The target was a DUF6916 family protein from Gammaproteobacteria, or possibly one domain of it. Its site consisted mainly of β-strands, with nearby loops and the N-terminus. All structures and outcomes here were predicted by computation, and none was measured.

Target sequence: MAELPTHAAFESQLNNTFEVQYDPEKPPEILTLKHISEISSIGGGFAGYGMTFVAPLAEGYLMQKQWPMKNDTLGEFSLFLVPGGPKEDSFEYNATLTFKQS

Starting binder, a 92-residue minibinder: DIKEIIEKADKRIIDFIEKFEKENPDEDDGEIKYIRIRIGYKLPEGQIPSFDASIGFQIVFPSKSKKLIEELRELLKEIEKENPELDVEIEV

The predicted pose of the binder on its target:
């Protein structure tokens, strides 16, 4: 499995788009990175941070899953997305990463 | 409730890895493997995601230990048995 982009890499793409190809016969879902938290230490040499992606409201949503994603700058990677639900103008997805700092 | 269960599972896994590494500092099977553990709530069929119930995380770290990977698989099976509402996966 390829490594995930770093926190700094994701932060560089704040307000930029990520494609999720959920169905090879359909256009990809377009997510925008709207929030990325600072890194917090968790203990045991681990740290974590969270991200919020948004998509336009639609009839469906991406189920909770590790999805293949593509960003023009960061390339291809897989990220576990948890659907957070609809808001007035958008549907939110959360990604919470815990990683080892060593 | 679900948040507490998931947070406890997160801590349990991290503590397990820390303890393993302290007890087995020289484990090296030659190749680094990047381990991903995913824990999330199984949304019952027909329910719509909500912010209060939308909790999940992934743990990503490198390891050179096949033994750790095998022990993590057993720990994750135990967590799933104890918490049938969770979906727990490991990818190496």
């Amino acid at each position: 499995m390829a490594e995930l982009p770093t926190h700094a890499a994701f932060e560089s793409q704040l307000n930029n788009t990520f494609e999720v190809q959920y169905d090879p016969e359909k256009p990809p879902e377009i997510l925008t990175l709207k929030h990325i938290s600072e890194i917090s230490s968790i203990g045991g040499g681990f740290a974590g941070y969270g991200m919020t992606f948004v998509a336009p409201l639609a009839e469906g949503y991406l189920m909770q899953k590790q999805w293949p994603m593509k960003n023009d700058t960061l390339g291809e990677f897989s990220l576990f997305l948890v659907p957070g639900g609809p808001k007035e103008d958008s549907f939110e997805y959360n990604a919470t990463l815990t990683f080892k700092q060593s | 409730d679900i948040k507490e269960i998931i947070e406890k599972a997160d801590k349990r896994i991290i503590d397990f890895i820390e303890k393993f590494e302290k007890e087995n500092p020289d484990e090296d099977d030659g190749e680094i493997k990047y381990i991903r553990i995913r824990i999330g709530y199984k949304l019952p069929e027909g329910q719509i995601p909500s912010f209060d119930a939308s909790i999940g995380f992934q743990i990503v770290f490198p390891s050179k230990s096949k033994k750790l990977i095998e022990e993590l698989r057993e720990l994750l099976k135990e967590i799933e048995k104890e918490n049938p509402e969770l979906d727990v996966e490991i990818e190496v």

The binder's second strand paired with the target's backbone at T96 and T98. Its first helix lay against target F46, and its first strand reached toward target Q66 and the N-terminus.

The first trial made the swap I39->E in the binder's first strand, where isoleucine only grazed target F80. Predicted affinity fell sharply. No reliable bound arrangement emerged, perhaps because a charge in place of a hydrophobic side chain disturbed the binder's own core.

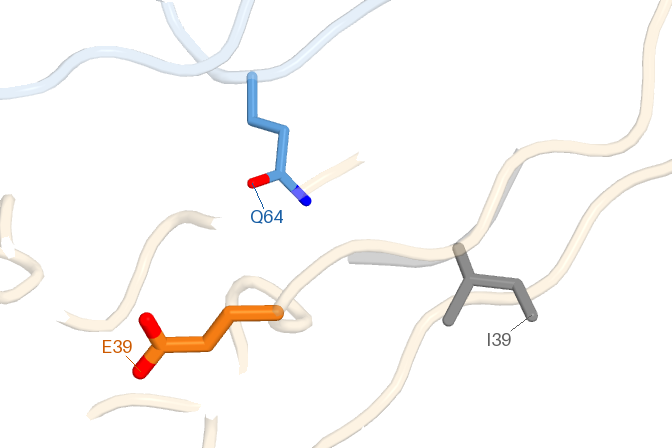
I39->E is overlaid on the earlier pose near target Q64, with the old side chain gray, the new one orange and target residues blue. Dashes in these pictures mark polar contacts in a single prediction; the text counts only contacts that most of the models share.

Next came Q58->K in the second strand. The glutamine rested against target F80 and L97, while its backbone paired with T96 and T98. Predicted binding was far weaker. The model could not place the binder with confidence, suggesting that these hydrophobic surroundings suited a positive charge poorly.

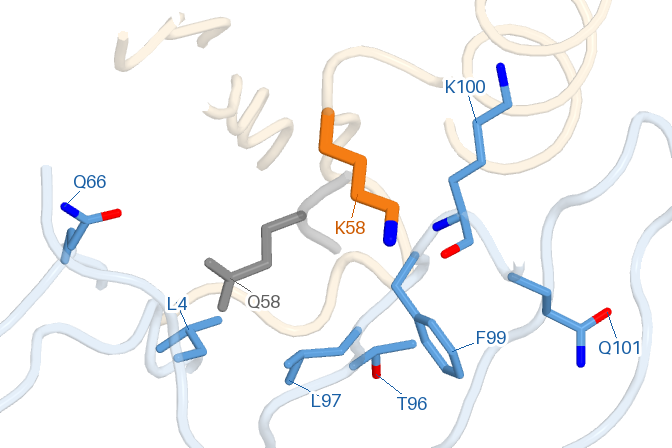
Q58->K is overlaid on the earlier pose among target residues including Q66, T96 and L97.

E91->H altered the third strand, where glutamate touched target M1 and hydrogen-bonded to Q66. The variant came out behind in the prediction. Histidine kept no consistent contact, and binder Y34 lost its bond to target E3. Binder Q58 picked up a bond to Q66, but this apparently did not compensate.

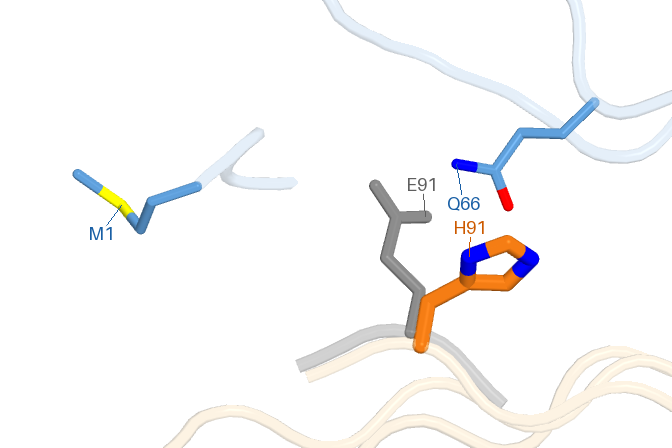
E91->H is shown with target M1 and Q66.

Y41->R replaced a first-strand residue that bonded to target Q64 through its backbone. Predicted affinity rose, and this became the best design so far. Arginine kept that bond and added no contact, so any benefit was probably indirect. Binder F51 now met target Y61 and P83, and binder I14 met T98, although binder P49 left P83.

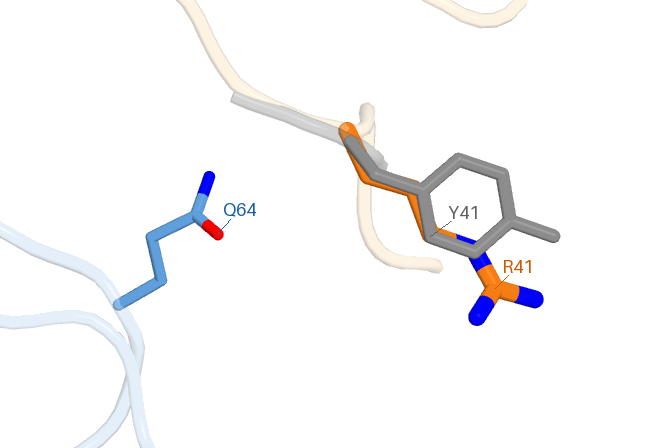
Y41->R is shown with target Q64.

On that background, I59->L changed a second-strand residue lying against target F46 and T98. The variant came out far behind in the prediction. Leucine touched only T98, and binder I14 lost that threonine. Shape probably mattered, since isoleucine branches at the β-carbon, which favors strands, and leucine branches farther out.

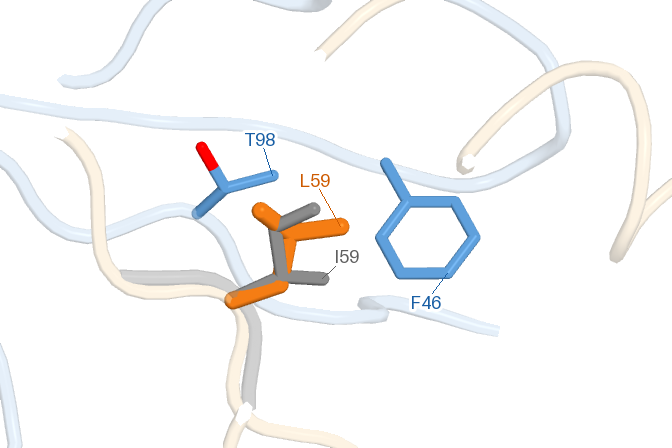
I59->L is shown with target F46 and T98.

The next trial combined R38->P + I55->A. In the first strand, R38 had bonded to target Q66 and leaned on F80, while I55, in a loop, had brushed V82. Predicted binding was stronger, and both swaps were carried forward. Proline kept the F80 contact, and alanine lightly touched Q64 and V82. Target Q66 traded its bonds with binder R36 and R38 for one with Q58, and binder D10 bonded to target T98. Bonds from binder Y34 and S54 to target E3 and P83 were lost. Less crowding near Q66 may have helped, but neither swap could be credited alone.

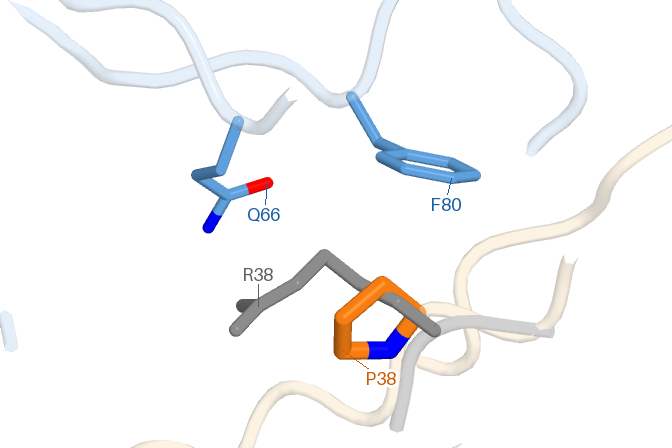
R38->P is shown with target Q66 and F80.

In the first helix, E18->Y changed a residue resting on target G44. Predicted affinity was essentially unchanged, so glutamate stayed. Tyrosine met the same glycine, which had no side chain to offer the ring.

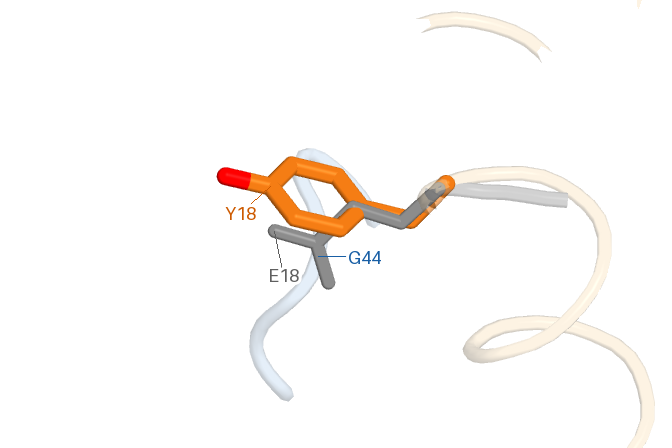
E18->Y is shown with target G44.

D10->E lengthened a residue of that helix which hydrogen-bonded to target T98. The variant came out level in the prediction and was not kept. Glutamate preserved the bond and lay against T98, while binder I59 regained target F46 and binder I14 lost T98. Either acid seemed able to serve the threonine.

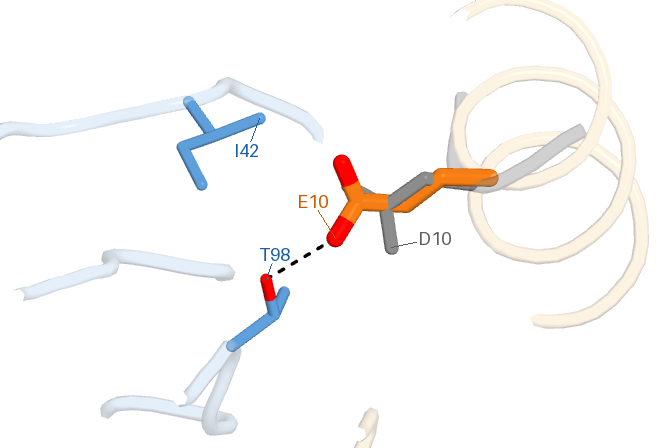
D10->E is shown with target I42 and T98.

F57->I replaced a second-strand ring lying on target T96. Predicted affinity rose, making this the best design so far. Isoleucine still touched T96, and binder S54 recovered its bond to the target's P83 backbone, though binder I14 and E91 lost some packing. A compact, β-branched residue may have suited the paired strand better.

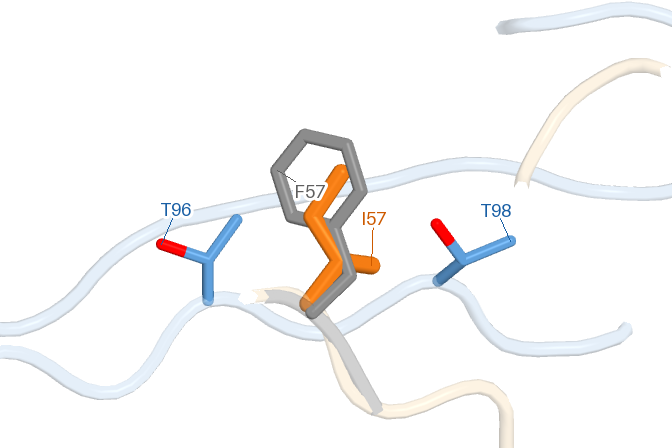
F57->I is shown with target T96 and T98.

I57->T then put a polar group where the isoleucine met target T96. Predicted binding held steady, and isoleucine was retained. Threonine kept the contact and added a hydrogen bond to the T96 backbone. As both residues are β-branched, shape appeared to count for more than polarity.

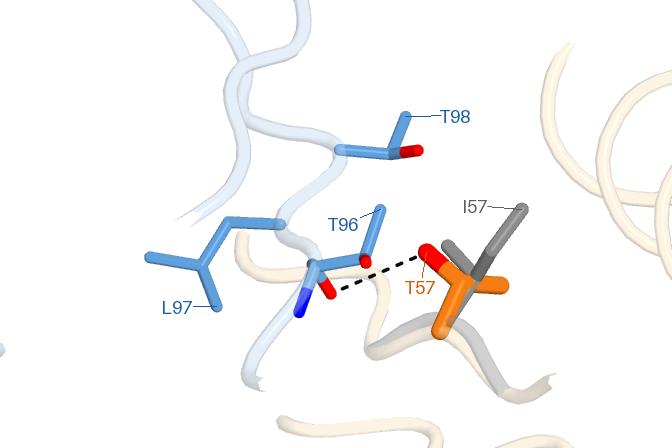
I57->T is shown with target T96, L97 and T98.

Q58->R revisited the binder's glutamine, which now bonded to target Q66 as well as touching F80 and pairing with T96 and T98. Predicted affinity dropped steeply. As with lysine, no dependable complex was modelled, again suggesting a poor fit for a long, positive side chain.

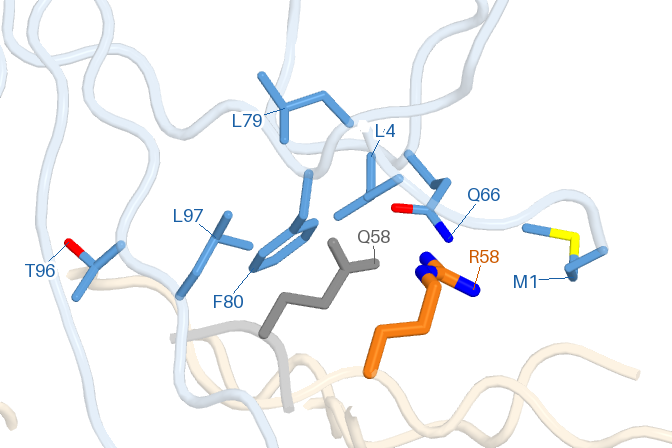
Q58->R is overlaid on the earlier pose among target residues including L4, Q66, F80 and L97.

R36->L changed a first-strand arginine that lay against target M1 and L4 and bonded to the backbones of A2 and S78. Predicted binding was much weaker. The binder's placement became uncertain, plausibly because leucine's side chain could not donate hydrogen bonds to the target's backbone.

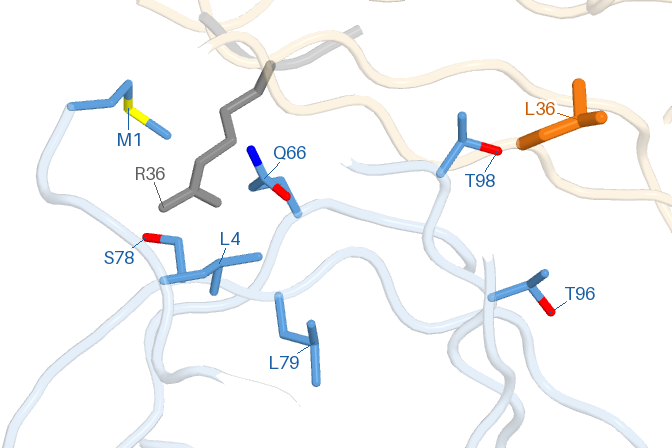
R36->L is overlaid on the earlier pose among target residues including M1, L4, Q66 and S78.

F61->P removed a second-strand ring that rested on target F46 and K100. The prediction put this variant far behind. Proline made no lasting contact, and binder I14, S54 and V60 lost contacts too. Losing the aromatic packing probably hurt, and proline may also have distorted the strand.

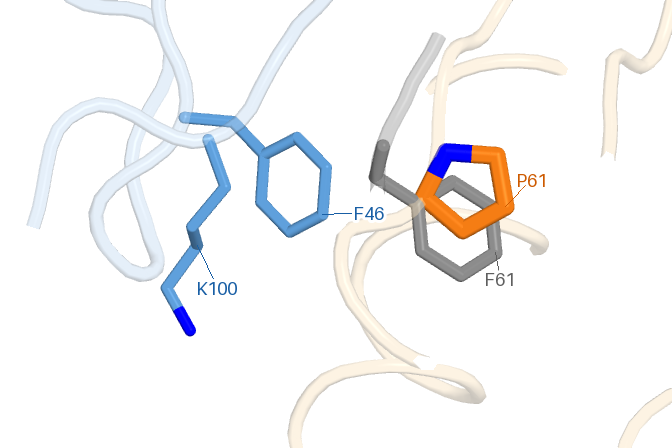
F61->P is shown with target F46 and K100.

Y34->W enlarged a first-strand ring lying against target A2 and E3. Predicted affinity hardly moved, so tyrosine remained. Tryptophan touched the same residues, and its extra surface apparently found nothing more to cover.

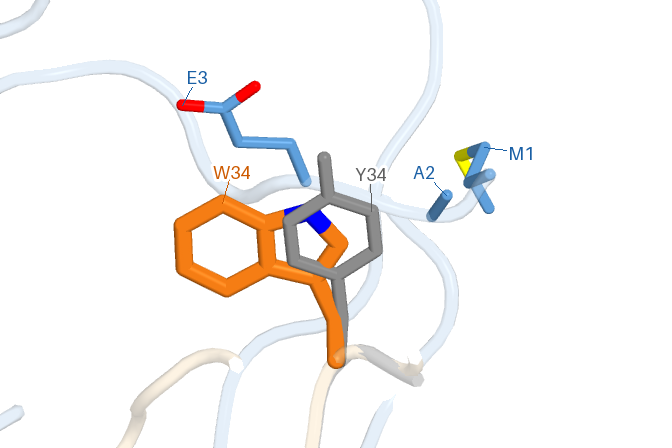
Y34->W is shown with target M1, A2 and E3.

R36->H returned to the binder's arginine that touched target M1 and L4 and bonded to A2 and S78. The prediction placed it about even with the best design so far, which stood. Histidine retained M1, L4 and the A2 bond, and bonded to Q66, while binder Q58 switched from Q66 to the S78 backbone. Set beside leucine, this suggested that hydrogen bonding mattered more than arginine's length or charge.

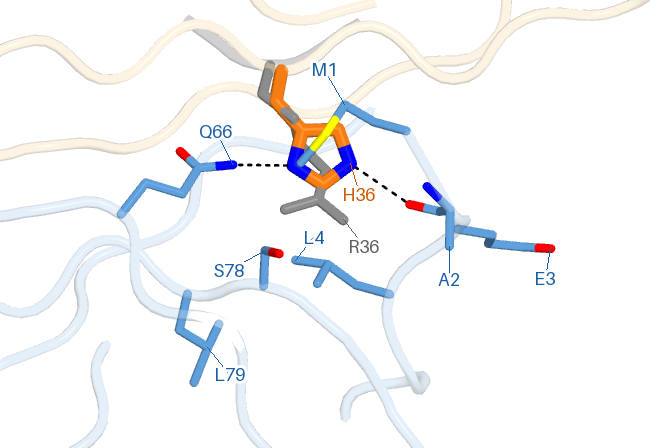
R36->H is shown with target residues including M1, A2, L4, Q66 and S78.

I59->H replaced the second-strand isoleucine, which by now touched only target T98. Predicted affinity fell a long way. Histidine reached F46 and bonded to T98, but binder F61 lost F46, and binder V60 lost both F99 and its backbone pairing with K100. The ring seemed to make its contacts at its neighbors' expense.

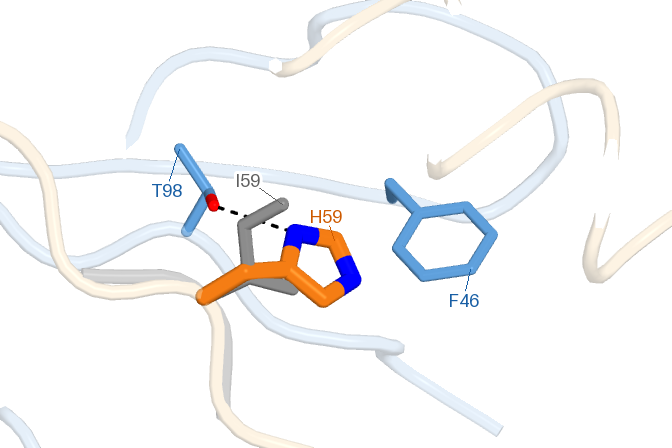
I59->H is shown with target F46 and T98.

Another trial joined I48->Y + Q58->I. The binder's loop residue I48 skimmed target Y61, while Q58 bonded to Q66, touched F80 and paired with T96 and T98. Predicted binding was about the same, and neither swap was kept. Tyrosine remained peripheral. Isoleucine preserved the pairing and nestled against Q66, F80 and L97, while binder R36 bonded to Q66. At least in this combination, an uncharged hydrophobic residue could apparently stand in for glutamine.

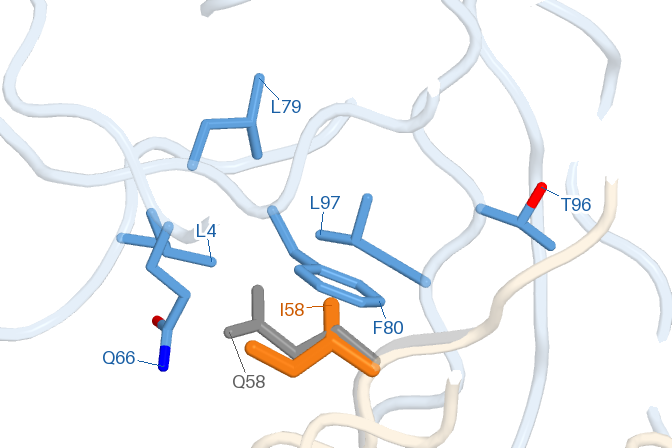
Q58->I is shown with target residues including Q66, F80 and L97.

I59->V shortened the binder's isoleucine beside target T98. Predicted affinity stayed much as it was, and isoleucine was kept. Valine still touched T98, though binder V60 lost target F99. Together with leucine and histidine, this pointed to a preference for β-branching.

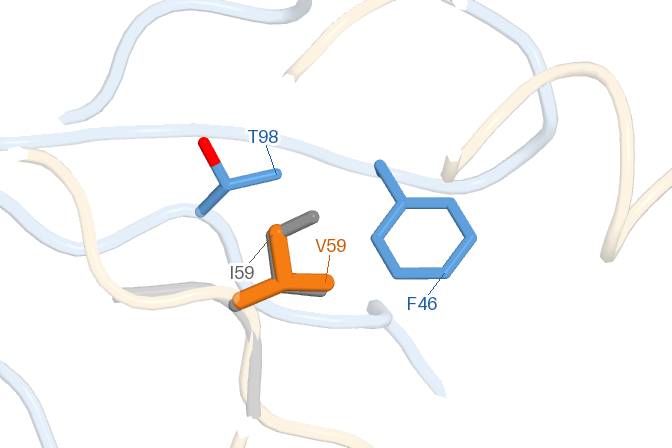
I59->V is shown with target F46 and T98.

The best design overall carried R38->P + Y41->R + I55->A + F57->I. It came out far ahead of the starting binder in the prediction, with a confidently modelled interface.

Final sequence: DIKEIIEKADKRIIDFIEKFEKENPDEDDGEIKYIRIPIGRKLPEGQIPSFDASAGIQIVFPSKSKKLIEELRELLKEIEKENPELDVEIEV

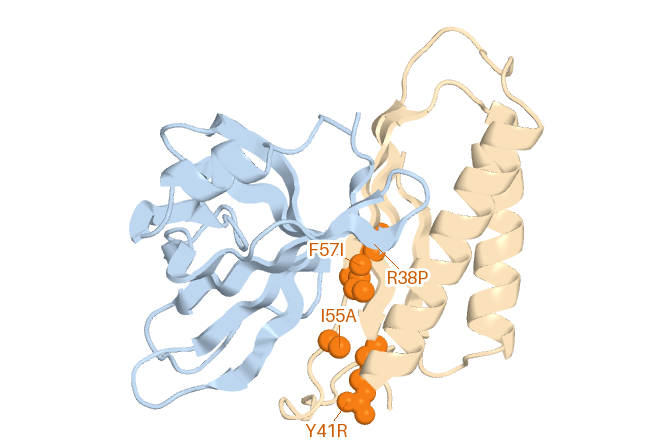
The whole final complex is shown with the target pale blue, the binder pale orange and the side chains that differ from the start as orange spheres.

For this target, the predictions favor a binder strand paired with target T96, T98 and K100. Along that strand, they favor β-branched residues at binder positions 57 and 59, an uncharged residue at 58 beside target F80, and phenylalanine at 61 against target F46 and K100. They also favor a hydrogen-bond donor at binder position 36 facing the target's N-terminus, glutamate at 91 beside target Q66, and arginine over tyrosine at 41. Proline at 38 and alanine at 55 were supported only as a pair.

Larger side chains at binder positions 10, 18 and 34 brought no predicted gain. The choices to avoid, by these predictions, are glutamate at 39, lysine or arginine at 58, leucine at 36 or 59, histidine at 59 or 91, and proline at 61.